A tyrosine on one of the target's β-strands lay at the heart of this binding site, offering both its backbone and its aromatic ring to a partner. The target was a ubiquitin-like domain-containing protein from Hypocreales, and the binder was a 69-residue minibinder. All structures and effects on binding described here came from computational prediction, not from experiments.

Target sequence: MADVDDAHISVRFKHGIHTIYLFVDALAPFSNVTAELIELLTERYPRGLTTSIAPPKTTVISSDSQLAFGALNAPNDPSAGWKKLKVGNGESTPTKLGLKNNSLIAFTVVDDEDDEPEFEVEWPKEDEELYEQ

Starting binder sequence: QYLIFDDRGEYVFEIEEYKDNDDDIIIIRFKLKNGSDFFAKFIPKGHGDFFYKIKKEILELAKEEIKNQ

This is the structural model for those sequences.
């Protein structure tokens, strides 16, 4: 167990205006990652996540929620959209799914695994000329 | 609690430290004026240099999310 920390990778989970940054065990089943994320969201965001500001949209996460995850089609290019990660029954590990340190992963709630998930991520915008020299 | 301000004093970092069993838990949270919300949770597994490095890495990620924009 001396190198458990060496097996952890950082992941940026994104939904709406939120970024949830976790260190996950890259060698554990992905179902563990999903369970940890759901527990955090239910504990720290009990009123839900802000999926969009305009129009206002909230996504509530509960302990029985099912999540879908997505990766960027092109690294560092959000305009190329998101592709659903094939997490299967959750037995694949983050490493087998191709995740590495600082991976950028969208998530959303789904009610039917046959539906194509809609990943909604609001990227930071320049508010206006707020910085003065 | 740690506070980081831009020229307008609009950025706030909250750092929470607690134990869960034998693990130290670190939570860093901040909200940006542009509506972004950043939440980080990690467990620094008992190495002082590792803990310090991870804390610095999370702060650098927070700055990248701001993108100075």
């Amino acid at each position: 167990m001396a190198d458990v920390d060496d097996a952890h990778i950082s992941v940026r989970f994104k939904h709406g205006i939120h970024t949830i940054y976790l260190f996950v065990d890259a060698l554990a089943p992905f179902s563990n990652v999903t369970a940890e994320l759901i527990e955090l969201l239910t504990e720290r965001y009990p009123r839900g996540l802000t999926t969009s500001i305009a129009p206002p949209k909230t996504t509530v996460i509960s302990s029985d929620s099912q999540l879908a995850f997505g990766a960027l089609n092109a690294p560092n290019d959000p305009s190329a959209g998101w592709k659903k990660l094939k997490v299967g029954n959750g037995e694949s590990t983050p490493t087998k799914l191709g995740l590495k340190n600082n991976s950028l992963i969208a998530f959303t709630v789904v009610d039917d695994e046959d539906d194509e998930p809609e990943f909604e991520v609001e990227w930071p915008k320049e508010d206006e000329e707020l910085y003065e020299q | 609690q740690y506070l980081i301000f831009d020229d307008r004093g609009e950025y706030v970092f909250e750092i929470e430290e607690y134990k869960d069993n034998d693990d130290d838990i670190i939570i860093i949270r901040f909200k940006l004026k542009n509506g972004s919300d950043f939440f980080a949770k990690f467990i620094p597994k008992g190495h002082g240099d590792f803990f310090y490095k991870i804390k610095k890495e999370i702060l650098e990620l927070a700055k990248e999310e701001i993108k100075n924009q």

In the starting model, the binder's fourth strand paired with the target backbone at I17, T19 and the central tyrosine, Y21. The binder's helix covered target Y21 and F23, while binder E16 formed a salt bridge with target R44, and binder E65 with target R12 and K14. Each round was compared with the parent sequence, meaning the best design up to that point.

## Round 1: S36T

S36T was predicted to be deleterious. Binder S36, at the start of the pairing strand, had only grazed target I17 and P124, yet the variant could not be placed reliably on the target. The extra methyl group may have disturbed the local backbone, but such faint contacts did not explain the result.

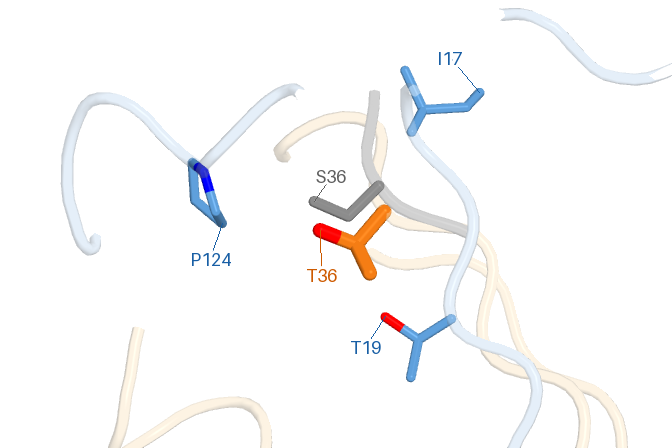
S36T is shown near target I17, T19 and P124, with the old side chain in gray, the new one in orange and target residues in blue. Here and below, any dashes link polar atoms that lie close in one sampled model; some don't hold up in repeat predictions, and the text doesn't count them.

## Round 2: D7R/E16I/I54R/I58Y

D7R/E16I/I54R/I58Y underperformed in silico, and its binding mode was uncertain. Isoleucine at binder position 16 could not keep the salt bridge to target R44. In the helix, I54 had rested against target F23 and I58 against Y21, so a charge and a bulkier ring may have fitted this hydrophobic patch poorly. Binder D7 had no stable contact.

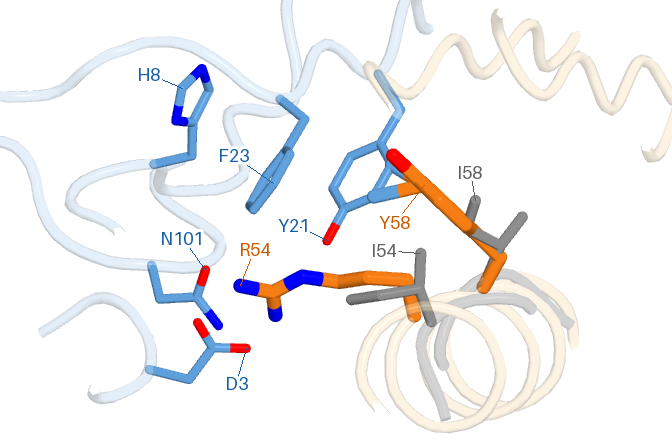
I54R and I58Y are shown with target D3, H8, Y21, F23 and N101.

## Round 3: D6E/I27F/A40Y/K45R

The prediction for D6E/I27F/A40Y/K45R was harmful, with no dependable model of the complex. Binder A40 had sat against target Y21, where a tyrosine might have lacked room. The other positions were peripheral: binder I27 brushed target R44, K45 brushed target D5, and D6 made no lasting contact. The individual effects could not be separated.

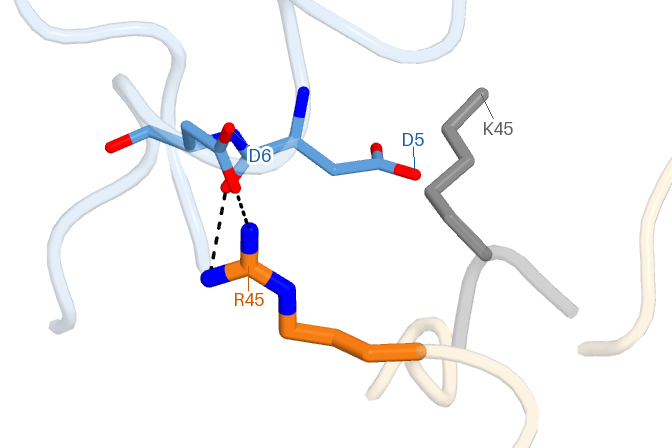
K45R is shown beside target D5 and D6.

## Round 4: E16R/A40E/F50L

E16R/A40E/F50L was predicted to be deleterious, and left the binder's position unresolved. E16R put a positive charge where an acid had paired with target R44, while A40E brought a carboxylate to a small nonpolar contact with target Y21. Either could have been costly. Binder F50 had not consistently touched the target.

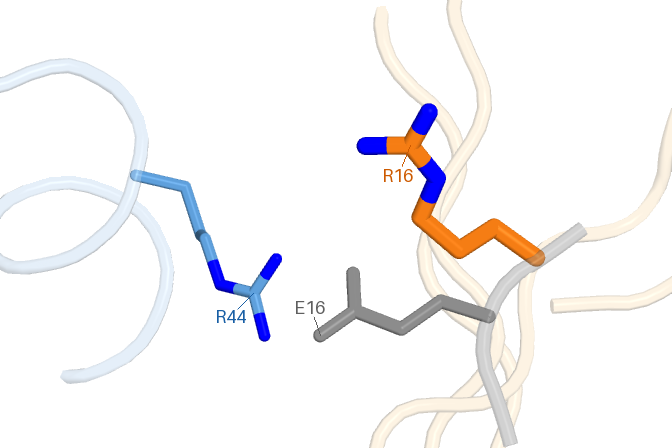
E16R is shown with target R44, the variant being superimposed on the parent's pose.

## Round 5: N34R/F39E/L61I/N68S

The variant N34R/F39E/L61I/N68S underperformed in silico and had no trustworthy docked arrangement. Binder F39 had hydrogen-bonded through its backbone to target T19 and Y21, with its ring nestled among I20, L40, R44 and Y45. Glutamate probably suited that largely nonpolar pocket poorly, despite the nearby arginine. Binder N34 and L61 had touched target P124 and Y21, respectively, and could also have mattered, whereas N68 had no regular partner.

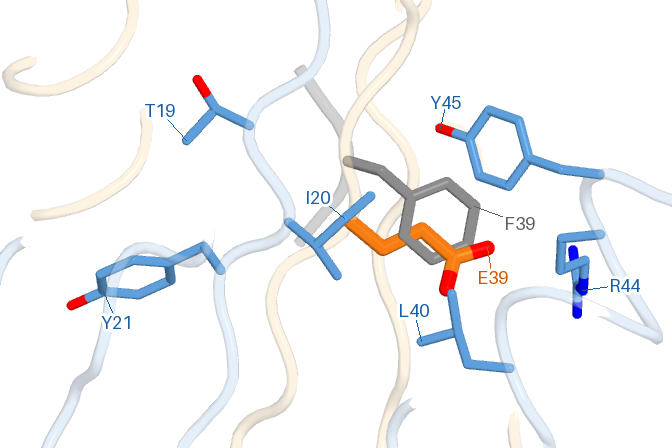
F39E is shown among target T19, I20, Y21, L40, R44 and Y45, with the variant overlaid on the parent's pose.

## Round 6: Y11R/F39N/I58V/E65G

Y11R/F39N/I58V/E65G was predicted to be harmful, and no convincing complex emerged. Asparagine offered little nonpolar surface to the pocket around binder position 39, and valine shortened a side chain that had reached target Y21. E65G removed the acid that paired with target R12 and K14, and glycine also tends to destabilize helices. Binder Y11 had made no persistent contact.

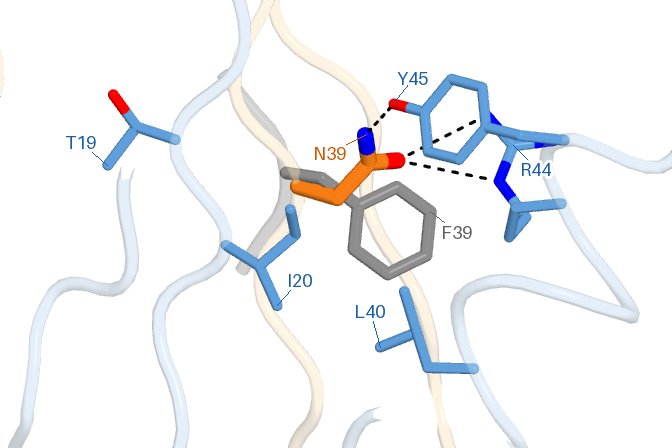
F39N is shown with target T19, I20, L40, R44 and Y45.

## Round 7: Y2I

On its own, Y2I was predicted to be neutral and was not retained. Neither residue at this position in the binder's first strand engaged the target steadily. The binder nevertheless shifted, and its E65 lost the salt bridges to target R12 and K14, suggesting that these were dispensable in that arrangement.

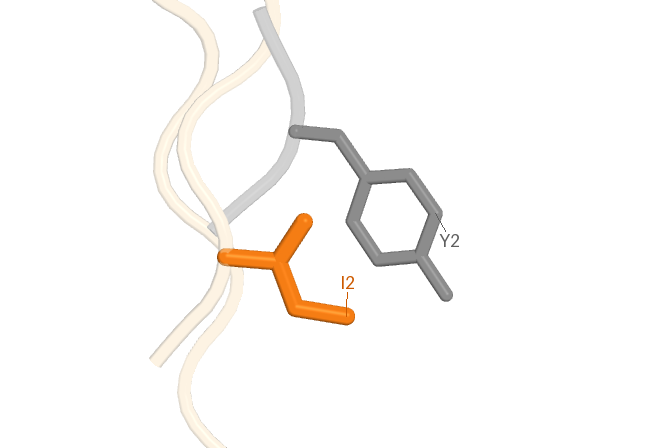
Y2I is shown with the old binder overlaid on the new pose and no target residue near enough to draw.

## Round 8: R29M/F38L/L61F

R29M/F38L/L61F underperformed the parent sequence in silico, with the binder's placement left in doubt. Binder F38 had lain over target T19 and Y21, and L61 had also met Y21. Shrinking one side chain while enlarging the other may have spoiled the fit around that tyrosine. Binder R29 had only skimmed target R44 and Y45.

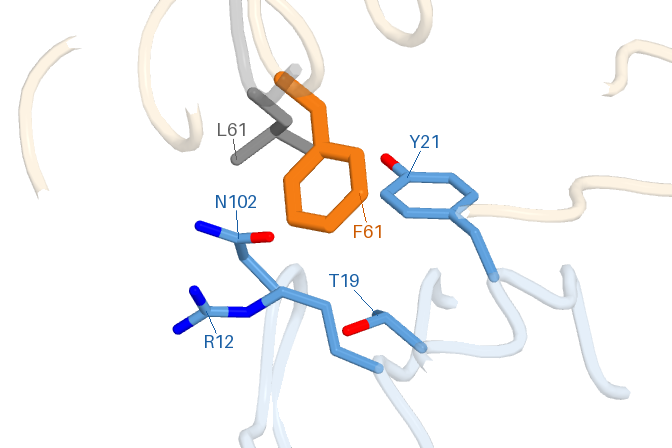
L61F is shown with target R12, T19, Y21 and N102.

## Round 9: F39Q/I54L/Q69E

A deleterious effect was predicted for F39Q/I54L/Q69E, which lacked a well-defined binding mode. Glutamine again put a polar group in place of the ring held by target I20, L40, R44 and Y45. However, I54L also reshaped the contact with target F23, and Q69E altered a terminal residue that had grazed target K125, so position 39 was only the likeliest cause.

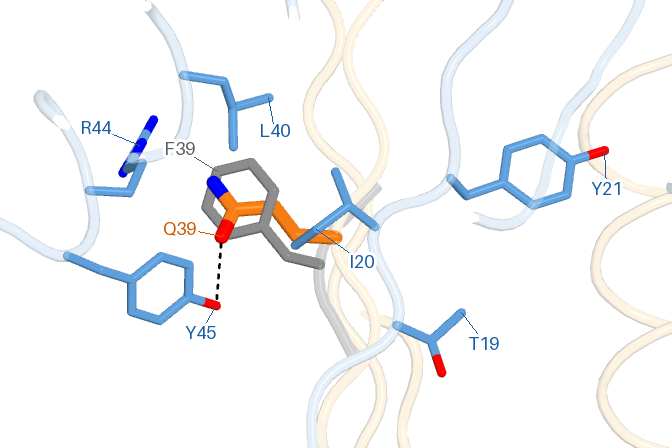
F39Q is shown among target T19, I20, Y21, L40, R44 and Y45.

## Round 10: Y11R

Y11R alone was predicted to be harmless but brought no gain, so the parent sequence stayed unchanged. The binder moved, although neither side chain at this second-strand position held a stable target contact. This suggested that the other mutations accounted for the result of round 6.

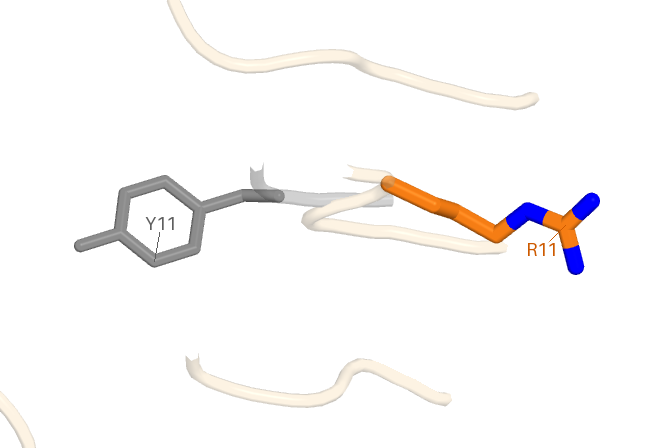
Y11R is shown with the old binder superimposed on the new pose and no target residue within drawing range.

## Round 11: R8E/E16N/F39Y

R8E/E16N/F39Y was predicted to be harmful, and the complex could not be modelled with confidence. E16N removed the charge that paired with target R44, while F39Y added a hydroxyl to the ring beside that same arginine. R8E reversed the charge of a loop residue that had lightly touched target Y131. None could be singled out.

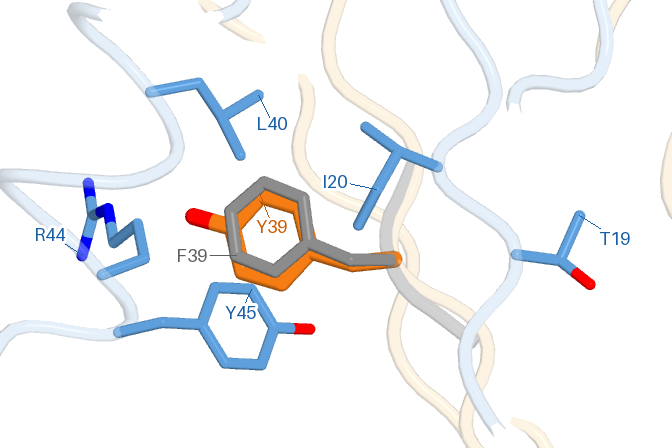
F39Y is shown with target T19, I20, L40, R44 and Y45.

## Round 12: F5L/D6E/F39I

F5L/D6E/F39I outperformed the starting design in silico and became the parent sequence. Binder I39 kept the backbone hydrogen bonds to target T19 and Y21 and the contacts with I20, L40, R44 and Y45, so the modelled pocket accepted an aliphatic side chain. Isoleucine's preference for β-strands may have helped. Binder positions 5 and 6 had no steady contact before or after, and the contacts did not reveal the source of the gain.

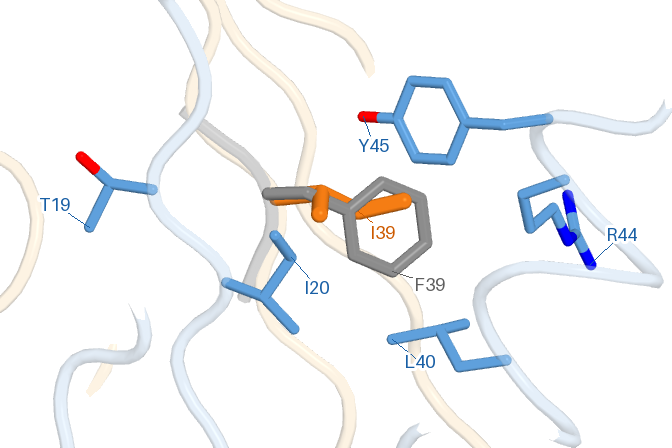
F39I is shown with target T19, I20, L40, R44 and Y45.

## Round 13: K31I/I39Y/F50M/Y52R

K31I/I39Y/F50M/Y52R was predicted to be strongly beneficial, and all four mutations were carried forward. Binder Y39 preserved the strand pairing and pocket contacts and added a hydrogen bond to target R44. Binder F50 had touched target F23 in the parent sequence, whereas M50 merely brushed target A2. Positions 31 and 52 remained without stable contacts. As the binder shifted, its E65 gained contact with target W123, and its D37 stopped leaning on target H18.

The new hydrogen bond was a plausible contributor, but was not tested in isolation. Tyrosine had also occupied position 39 in round 11, so that loss probably reflected the accompanying mutations or the different background.

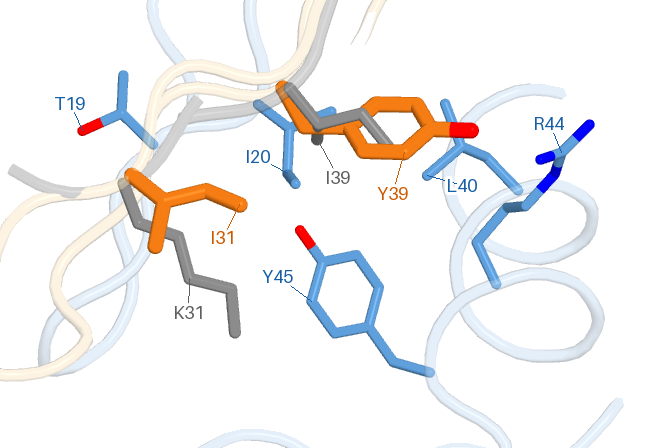
I39Y and K31I are shown with target T19, I20, L40, R44 and Y45.

## Round 14: I43V

I43V underperformed in silico by a wide margin. Binder I43, in the loop after the pairing strand, had scarcely reached target A2, and valine made closer contact with it. The contacts therefore did not explain the loss, which may have arisen from poorer packing within the binder.

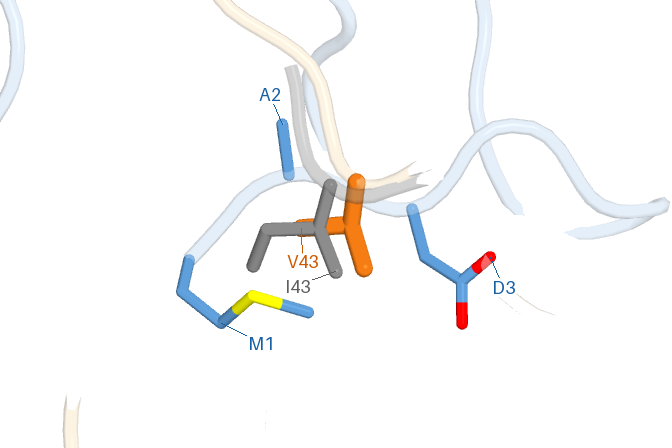
I43V is shown beside target M1, A2 and D3.

## Round 15: Y18W/K45Y/E57I/E65L

Y18W/K45Y/E57I/E65L was predicted to be severely deleterious and gave no reliable complex. In the parent sequence, binder K45 formed a salt bridge with target D3, and E57 hydrogen-bonded to target Y21. Binder E65 paired with target R12 and K14 while lying against W123 and P124. Replacing these charged side chains together probably cost too many polar interactions. Binder Y18 had only grazed target R44.

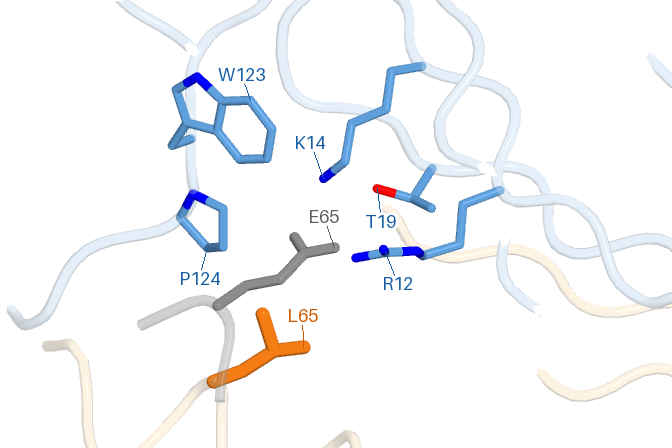
E65L is shown with target R12, K14, T19, W123 and P124, the variant being overlaid on the parent's pose.

## Round 16: R29H

R29H was predicted to be helpful and was adopted. Both side chains, on the binder's third strand, made only glancing contact with target Y45. Elsewhere, binder D37 regained its packing against target H18, while Y39 lost contact with target I20. Less positive charge near target R44 may have been favorable, although the contacts did not establish this.

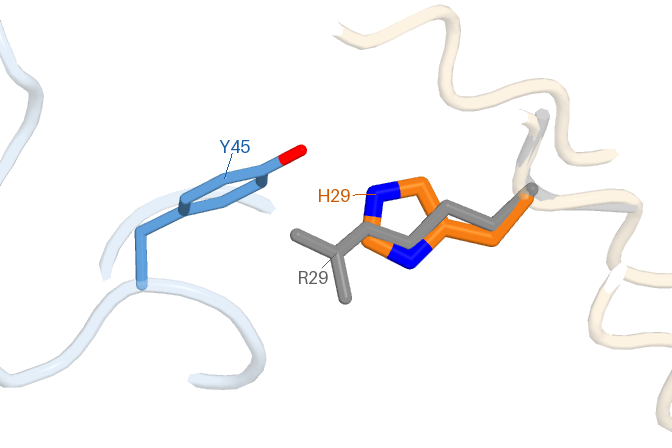
R29H is shown beside target Y45.

## The resulting design

The best design overall came from round 16 and carried F5L/D6E/R29H/K31I/F39Y/F50M/Y52R. It far outperformed the starting design in silico, and its interface was predicted with confidence. The model also placed binder Y11, L32 and K63 against target L130, I66 against target P124, K125, E126 and Y131, and Q69 against W123.

Final binder sequence: QYLILEDRGEYVFEIEEYKDNDDDIIIIHFILKNGSDFYAKFIPKGHGDMFRKIKKEILELAKEEIKNQ

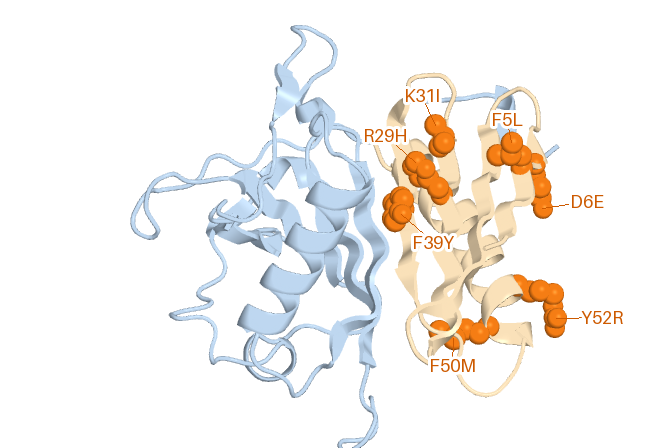
The whole final complex is shown with the target in pale blue, the binder in pale orange and side chains that differ from the start as orange spheres.

## What the predictions favored

The predictions favored a binder whose D37, Y39 and K41 paired by backbone hydrogen bonds with target I17, T19 and Y21. Binder position 39 suited a substantial hydrophobic side chain against target L40, R44 and Y45, with the best designs using a tyrosine that also bonded to R44. Across target T19, Y21 and F23, the favored surface was nonpolar, comprising binder F38, a small A40, F42, I54 and L61. Acids complemented the target's polar groups, with binder E16 at R44, E57 at Y21, and E65 at R12 and K14.

The predictions argued against glutamate, asparagine or glutamine at binder position 39, bulk or charge at 40, loss of the acid at 16, and stripping charged residues from the helix face, although all these lessons came from combined mutations. Single mutations indicated that S36T and I43V were best avoided and that histidine was preferable to arginine at 29, so even marginal contacts mattered in the models.